# Side-chain changes in a minibinder against a putative pterin-4-alpha-carbinolamine dehydratase

A phenylalanine near the C-terminus marks the site on this target, a putative bacterial pterin-4-alpha-carbinolamine dehydratase. The site also takes in strands and loops rich in acidic residues. The binder is a helical protein of 91 residues.

Target sequence: MEKLSVTEIETKLKTLDSWEYIDGAIETSLEFGNFKEAFATMTRIAFECELQGHHPDWSNVYKSLNIRLNTHDAGGVTEKDFKLAKAIENIVFGE

Starting binder: GESVAEEIERKYARTGIEFSDEELADFREVIEDHADELDYARYEARRRGDARTKRRFKRAVIRFNTKVIRMLRRHGLSRYRDRLFDAIALR

The predicted pose of the binder on its target:
């Protein structure tokens, strides 16, 4: 799995709603209405991470969730990161 | 009645947070970009009251919040995140 160029990353980010390229990772920051909504969403995301075999660097404080994705073995952002980011968007923003 | 944009502006004014002209313009742009979606989704959630329309409204709010967080970060204003969102929370 090879890391994507910055140009490739910026192009792929246009297909996502909430992600930015920051410091070698793609990142999203989410603010939920309360802690229960944040935790429930994290649980749904965790199941997807297990399905894909790919896991974020993420942090949760109360109703705020920050998610960073890169592929450590590749030293950067790969297609795996975008596949997971799209699934996360579907979980958070999808119907 | 009061639009989502008017409500957010009013609630922001009560926070005591003083954005520069550039910061405020960017904040208002985020509001304008999401106002119609938020107004419509809130109206539908209140009218129907079912789980699907309520979920759509909550998701629209999260999408709006994400863009505000990005604006705050770009301007080095992340310290205001909690204070701002506590004030401008939409129901």
């Amino acid at each position: 799995m090879e890391k994507l160029s910055v140009t490739e990353i910026e192009t792929k980010l246009k297909t996502l709603d909430s992600w930015e390229y920051i410091d070698g990772a793609i990142e999203t920051s989410l603010e939920f209405g309360n802690f229960k909504e944040a935790f429930a969403t994290m649980t749904r995301i965790a199941f997807e991470c297990e399905l894909q075999g790919h896991h974020p660097d993420w942090s949760n404080v109360y109703k705020s969730l920050n998610i960073r994705l890169n592929t450590h073995d590749a030293g950067g952002v790969t297609e795996k990161d975008f596949k997971l980011a799209k699934a996360i968007e579907n979980i958070v923003f999808g119907e | 009645g009061e639009s989502v944009a008017e409500e957010i502006e009013r609630k922001y004014a009560r926070t005591g947070i003083e954005f520069s002209d550039e910061e405020l313009a960017d904040f208002r742009e985020v509001i304008e970009d999401h106002a119609d979606e938020l107004d419509y989704a809130r109206y539908e959630a209140r009218r129907r009251g079912d789980a699907r329309t309520k979920r759509r409204f909550k998701r629209a709010v999260i999408r709006f919040n994400t863009k505000v967080i990005r604006m705050l970060r770009r301007h080095g204003l992340s310290r205001y995140r909690d204070r701002l969102f506590d004030a401008i929370a939409l129901r």

All structures here are predicted, and every binding outcome is computed from them rather than measured. Each change is made to the binder, starting from the running best.

## K67R and R73H

On helix 3, K67 hydrogen-bonds to the backbone of target D17. R73 forms salt bridges with target E20 and E27, touches I22 and hydrogen-bonds to S29. What happens when they become arginine and histidine?

The pair is predicted to impair binding and is dropped. No reliable pose emerges, so the new contacts are unknown. A short, mostly neutral histidine may suit the glutamates poorly, but neither change is isolated.

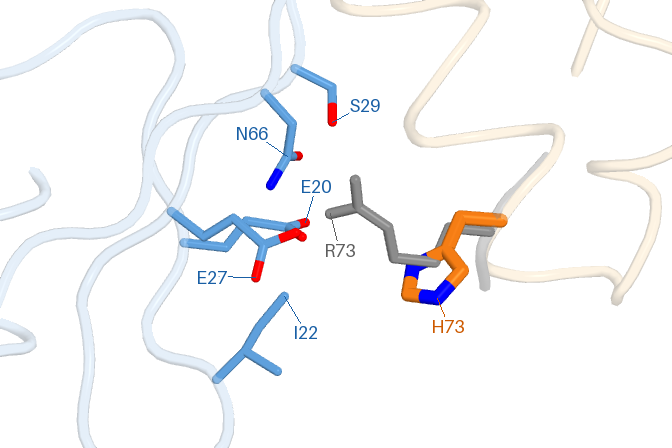
R73H is shown near target E20, I22, E27 and S29, with the old side chain gray, the new one orange and target residues blue. In every panel, a dashed line is a polar contact in that particular model; only those that persist from model to model count as bonds in the text.

## K58R

K58, on helix 3, lies against target E37 in a salt bridge. How does arginine compare?

The change is predicted to be tolerated, and the starting design stays. Arginine makes the same contacts, suggesting that either positive group serves.

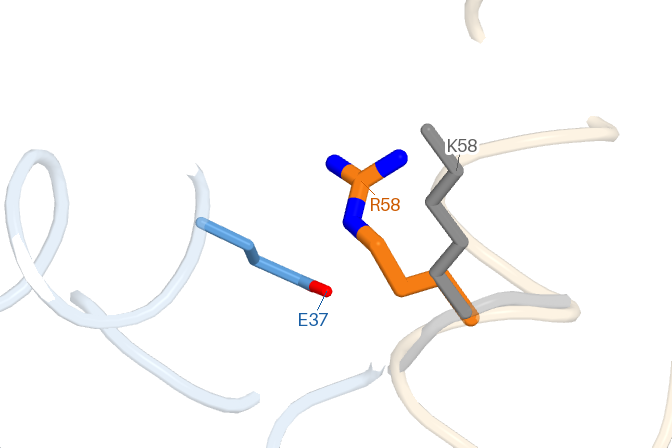
K58R is shown beside target E37.

## D86S

On helix 4, D86 pairs with target K63. What follows from replacing its charge with serine's hydroxyl?

Predicted binding is about the same, and the change is not kept. Serine has no lasting target contact, so this salt bridge probably contributes little.

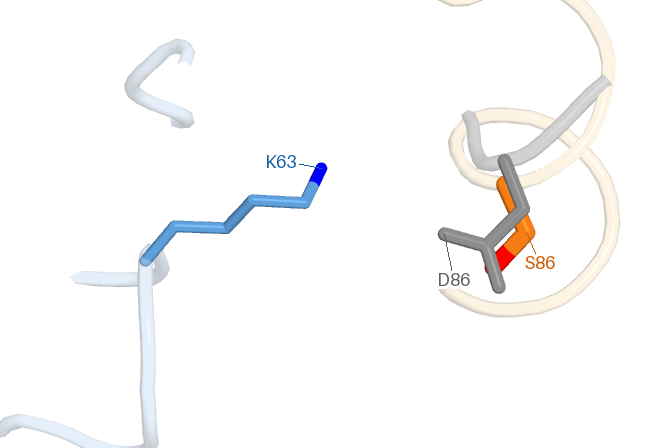
D86S is shown with target K63.

## T66V

T66, on helix 3, rests against target S18. What does the similarly shaped valine do here?

It is predicted to improve binding, and this design becomes the running best. V66 touches both S18 and L30 of the target. Exchanging a hydroxyl for a methyl likely suits the nonpolar leucine and avoids stripping water from a polar group.

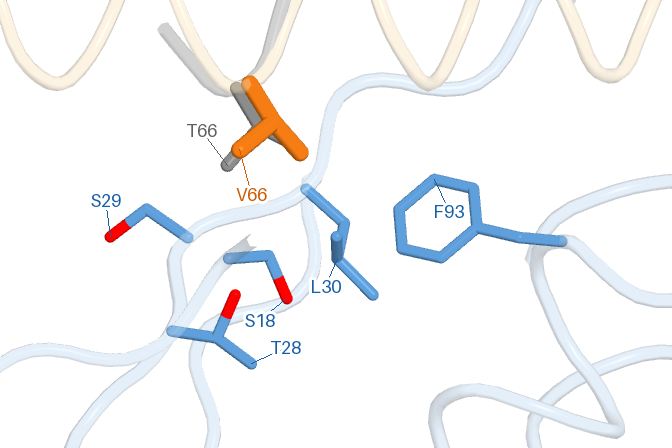
T66V is shown among target S18, S29, L30 and F93.

## R59K

R59, on helix 3, contacts target F93 and G94, hydrogen-bonds to the G94 backbone and sits near the positively charged R44. How does lysine fare?

Lysine is predicted to be tolerated and is not adopted. It retains the F93 and G94 contacts and adds target V92, while binder I69 reaches target L30. The extra packing brings no evident benefit.

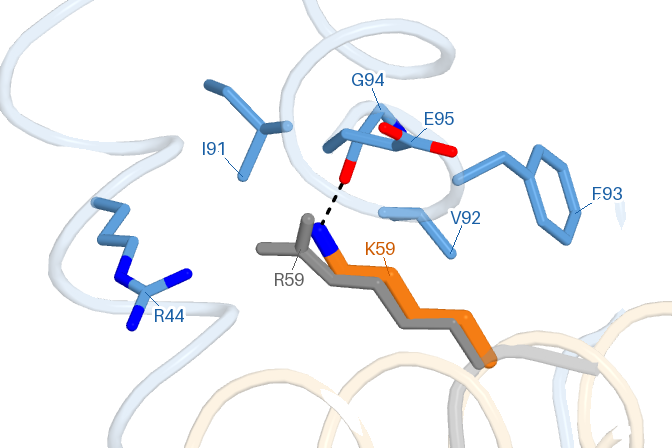
R59K is shown with target R44, V92, F93 and G94.

## S20N

Binder S20 sits in a loop and has no consistent contact with the target. What is the effect of asparagine?

Predicted binding is essentially unchanged, so the running best stands. Asparagine also finds no partner, as expected away from the interface.

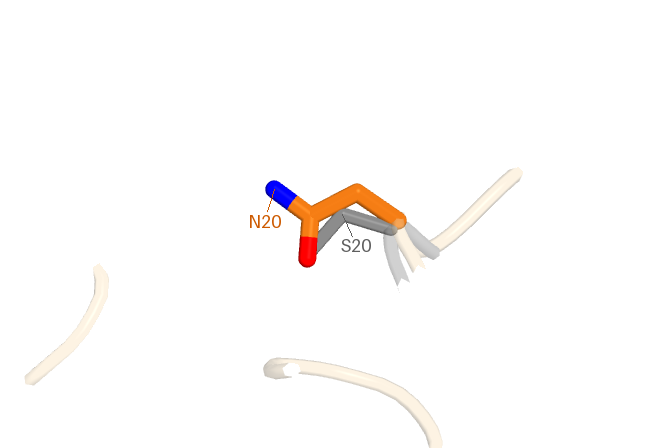
S20N is shown with no target residue close enough to draw.

## I62A and R63Q

On helix 3, I62 lies against target F32 and F93, and R63 also touches F93. What comes of substituting alanine and glutamine?

Together they are predicted to be severely damaging and are discarded. The binder cannot be placed with confidence. Lost packing against the phenylalanines is a plausible cause, though either change could be responsible.

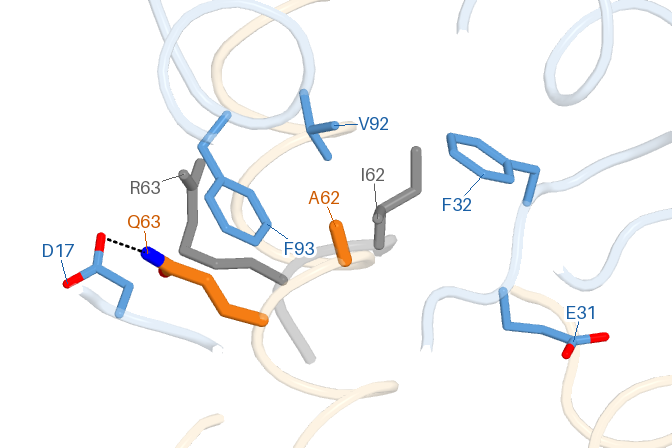
I62A and R63Q are shown near target F32 and F93.

## K58R and K67G

K58 pairs with target E37. In the running best, K67 makes a salt bridge and a backbone hydrogen bond with target D17. How do arginine at 58 and glycine at 67 perform?

The combination is predicted to be tolerated, without displacing the running best. R58 holds E37, but G67 loses touch with the target. Binder I69, R70 and R81 gain contacts with target L30, S18 and S29, respectively, while R73 loses its bond to S29. The K67 contacts appear dispensable, or are offset by these shifts.

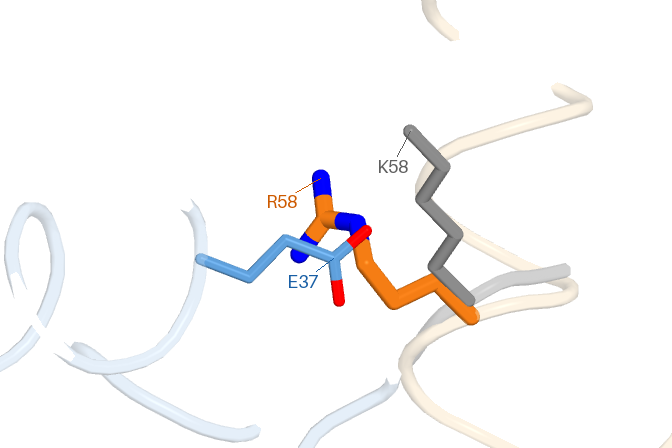
K58R is shown next to target E37.

## R56M

R56, on helix 3, forms a salt bridge with the target's terminal E95. What happens with uncharged methionine?

The predicted effect is neutral, and arginine stays. M56 makes no persistent contact, while binder R59 now touches E95. A salt bridge to a potentially mobile chain end may be worth little.

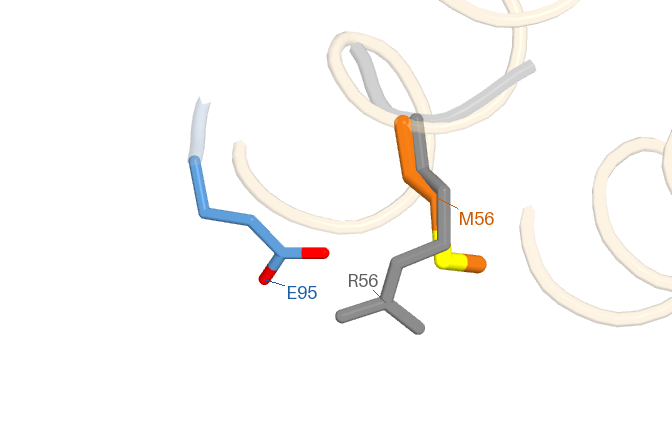
R56M is shown with target E95.

## R59E and R73E

R59 meets target F93 and G94, while R73 engages target E20, E27, I22 and S29. What does reversing both charges do?

This design is predicted to impair binding greatly and is set aside. E59 keeps F93 and the G94 hydrogen bond. E73 loses the arginine's contacts and sits near the like-charged E20, and binder R56 parts from target E95. Repulsion plausibly outweighs the polar contacts gained elsewhere, but each change's share is unknown.

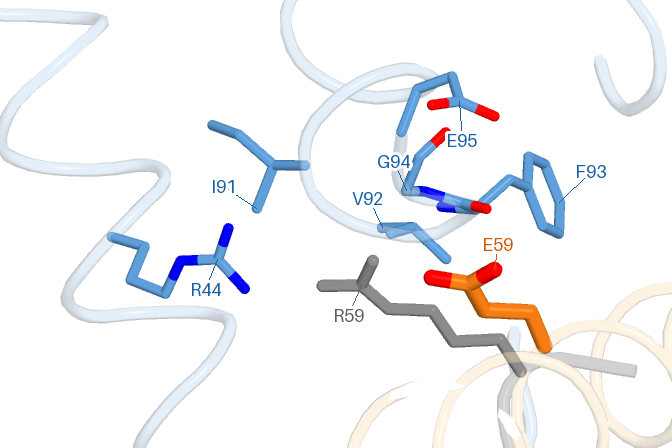
R59E is shown near target R44, F93, G94 and E95.

## F85L

F85, on helix 4, leans on target E31. How does leucine compare with the aromatic ring?

Leucine is predicted to be tolerated, leaving the running best as it is. It touches E31 too, so this contact seems not to need a ring.

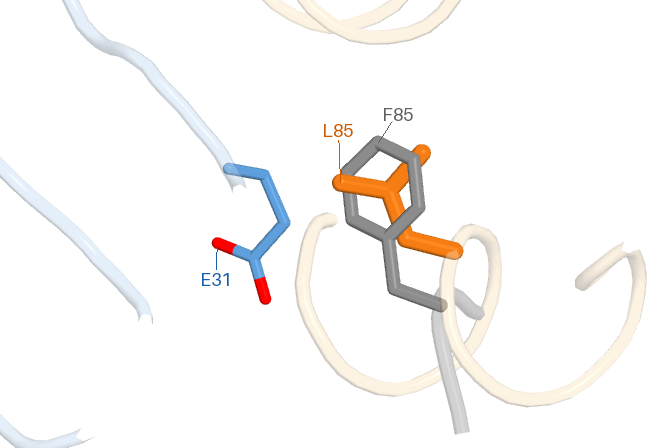
F85L is shown beside target E31.

## V66M and M71F

V66 touches target S18 and L30, whereas M71, on the same helix, has no regular target contact. What results from enlarging both?

The pair is predicted to be damaging and is not kept. M66 retains both partners, F71 finds none, and binder I69 gains target L30. These contacts do not explain the decline.

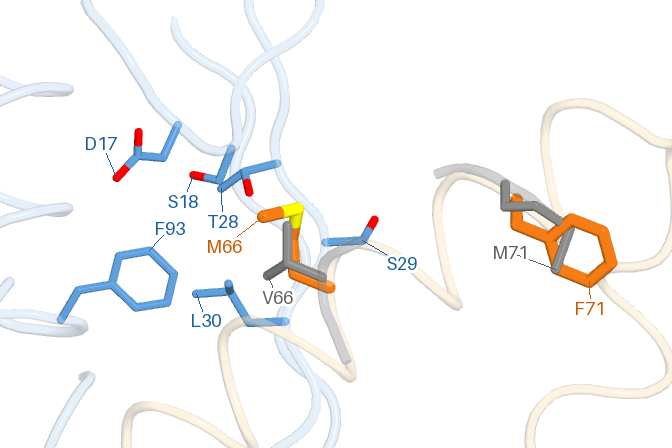
V66M and M71F are shown with target S18, L30 and F93.

## R81K

R81, on helix 4, forms a salt bridge with target E31 and hydrogen-bonds to target S64 and the L30 backbone. What does lysine do in its place?

The change is predicted to be advantageous and joins T66V in the running best. K81 keeps E31 and S64 but gives up the L30 bond, so the contacts alone do not account for the gain.

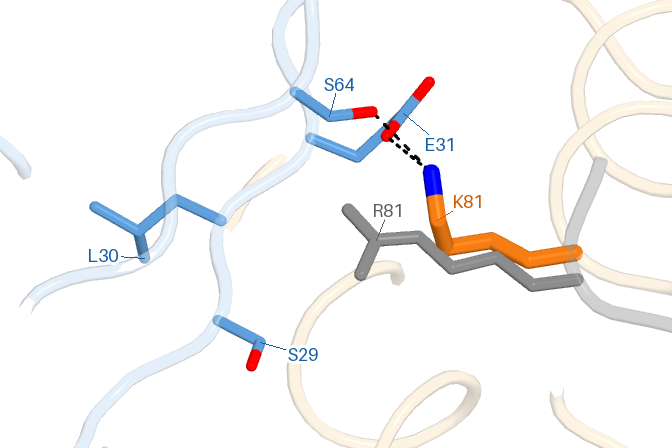
R81K is shown among target L30, E31 and S64.

## K58R with K81 present

K58 still rests against target E37 in a salt bridge. How does arginine fare in this background?

Predicted binding barely moves, and lysine stays. R58 reproduces the contacts, again suggesting that the two positive side chains are interchangeable here.

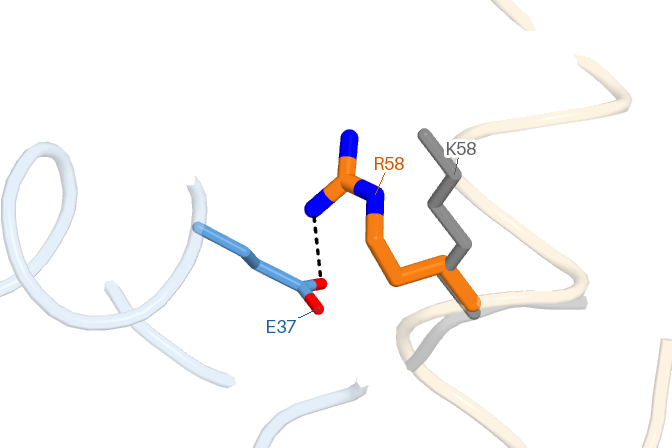
K58R is shown with target E37.

## R59D

R59 touches target F93 and G94 and bonds to the G94 backbone, close to target R44. What happens with a negatively charged aspartate?

Aspartate is predicted to be highly damaging and is rejected. It only grazes target V92, F93 and G94, and binder R55 now lies near the like-charged R44. The short side chain probably sacrifices more in packing and hydrogen bonding than any attraction to R44 repays.

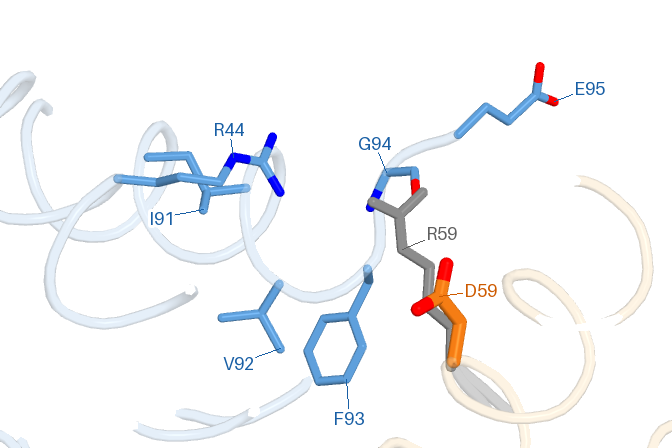
R59D is shown near target R44, V92, F93 and G94.

## R59K and I62V

R59 lies against target F93 and G94, and I62 against target F32 and F93. What follows when they become lysine and valine?

Together they are predicted to improve binding, and both enter the running best. Each keeps its predecessor's contacts. Binder R63 gains a hydrogen bond to the F93 backbone, and R56 settles against target E95. The smaller side chains may let helix 3 seat better. R59K alone is neutral in an earlier design, which hints at valine or the combination, but I62V is never tested alone.

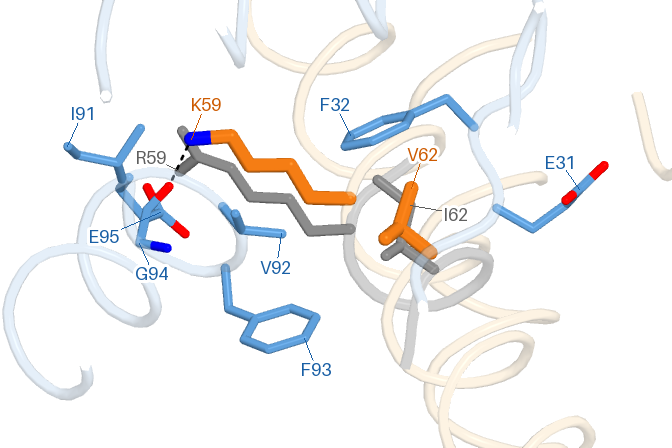
R59K and I62V are shown with target F32, F93 and G94.

## R63L

Binder R63 now touches target F93 and hydrogen-bonds to its backbone. How does nonpolar leucine do beside this phenylalanine?

It is predicted to impair binding, so arginine remains. L63 still touches F93, but the hydrogen bond disappears, as do binder R56's contacts with target E95. Packing alone seems unable to replace these polar links.

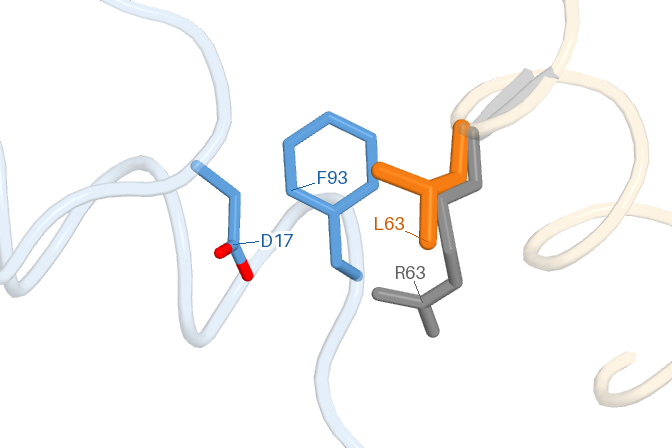
R63L is shown with target D17 and F93.

## K67R and R70D

K67 and R70, on helix 3, both hydrogen-bond to the backbone of target D17. K67 also pairs with D17's charge, and R70 lies against target E20 in a salt bridge. What do arginine at 67 and aspartate at 70 bring?

The design is predicted to impair binding severely and is dropped. R67 keeps only the backbone bond, and D70 trades the arginine's contacts for a like charge near E20. Packing against target I22, L30 and E95 also lapses. Since position 67 accepts glycine in another design, the reversal at 70 is the likelier cause, though it is not isolated.

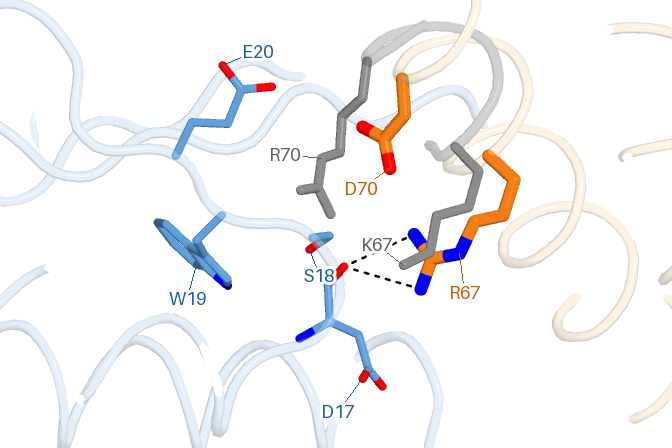
R70D and K67R are shown near target D17, S18, W19 and E20.

## R56K

R56 lies along target E95 and pairs with its charge. How does lysine compare?

The swap is predicted to be tolerated and is not carried forward. K56 only brushes E95, while binder D86 pairs with target K63. As with methionine, the E95 salt bridge appears optional.

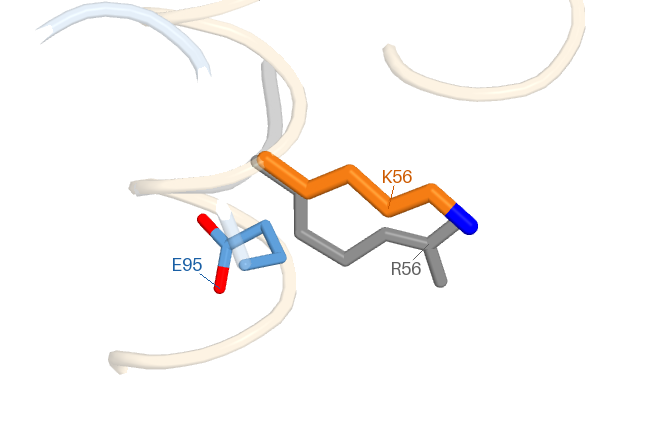
R56K is shown beside target E95.

## The overall best design

The best design carries R59K, I62V, T66V and R81K, which together are predicted to improve binding greatly over the start, with a confidently modelled interface.

Final binder: GESVAEEIERKYARTGIEFSDEELADFREVIEDHADELDYARYEARRRGDARTKRRFKKAVVRFNVKVIRMLRRHGLSRYKDRLFDAIALR

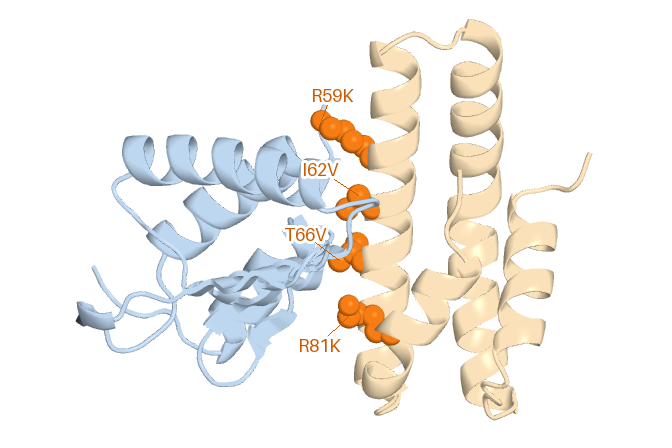
The final complex is shown with the target pale blue, the binder pale orange and the changed side chains as orange spheres.

## What this target wants from a binder

The predictions favor compact nonpolar side chains in the middle of helix 3: valine at 62 against target F32 and F93, and valine at 66 against target S18 and L30. Long, positive side chains flank them. Binder K59 and R63 bond to the target backbone at G94 and F93, while R70 pairs with target E20, and R73 with both E20 and E27. On helix 4, lysine is favored at 81, facing target E31 and S64. Binder N65 also bonds to the E31 backbone, but is never varied.

Binder positions 20, 56, 58, 85 and 86 accept the substitutions tried. The predictions argue against aspartate at 59 and leucine at 63. Paired changes also warn, less certainly, against acids at 59, 70 or 73, histidine at 73, alanine at 62 with glutamine at 63, and added bulk at 66 and 71.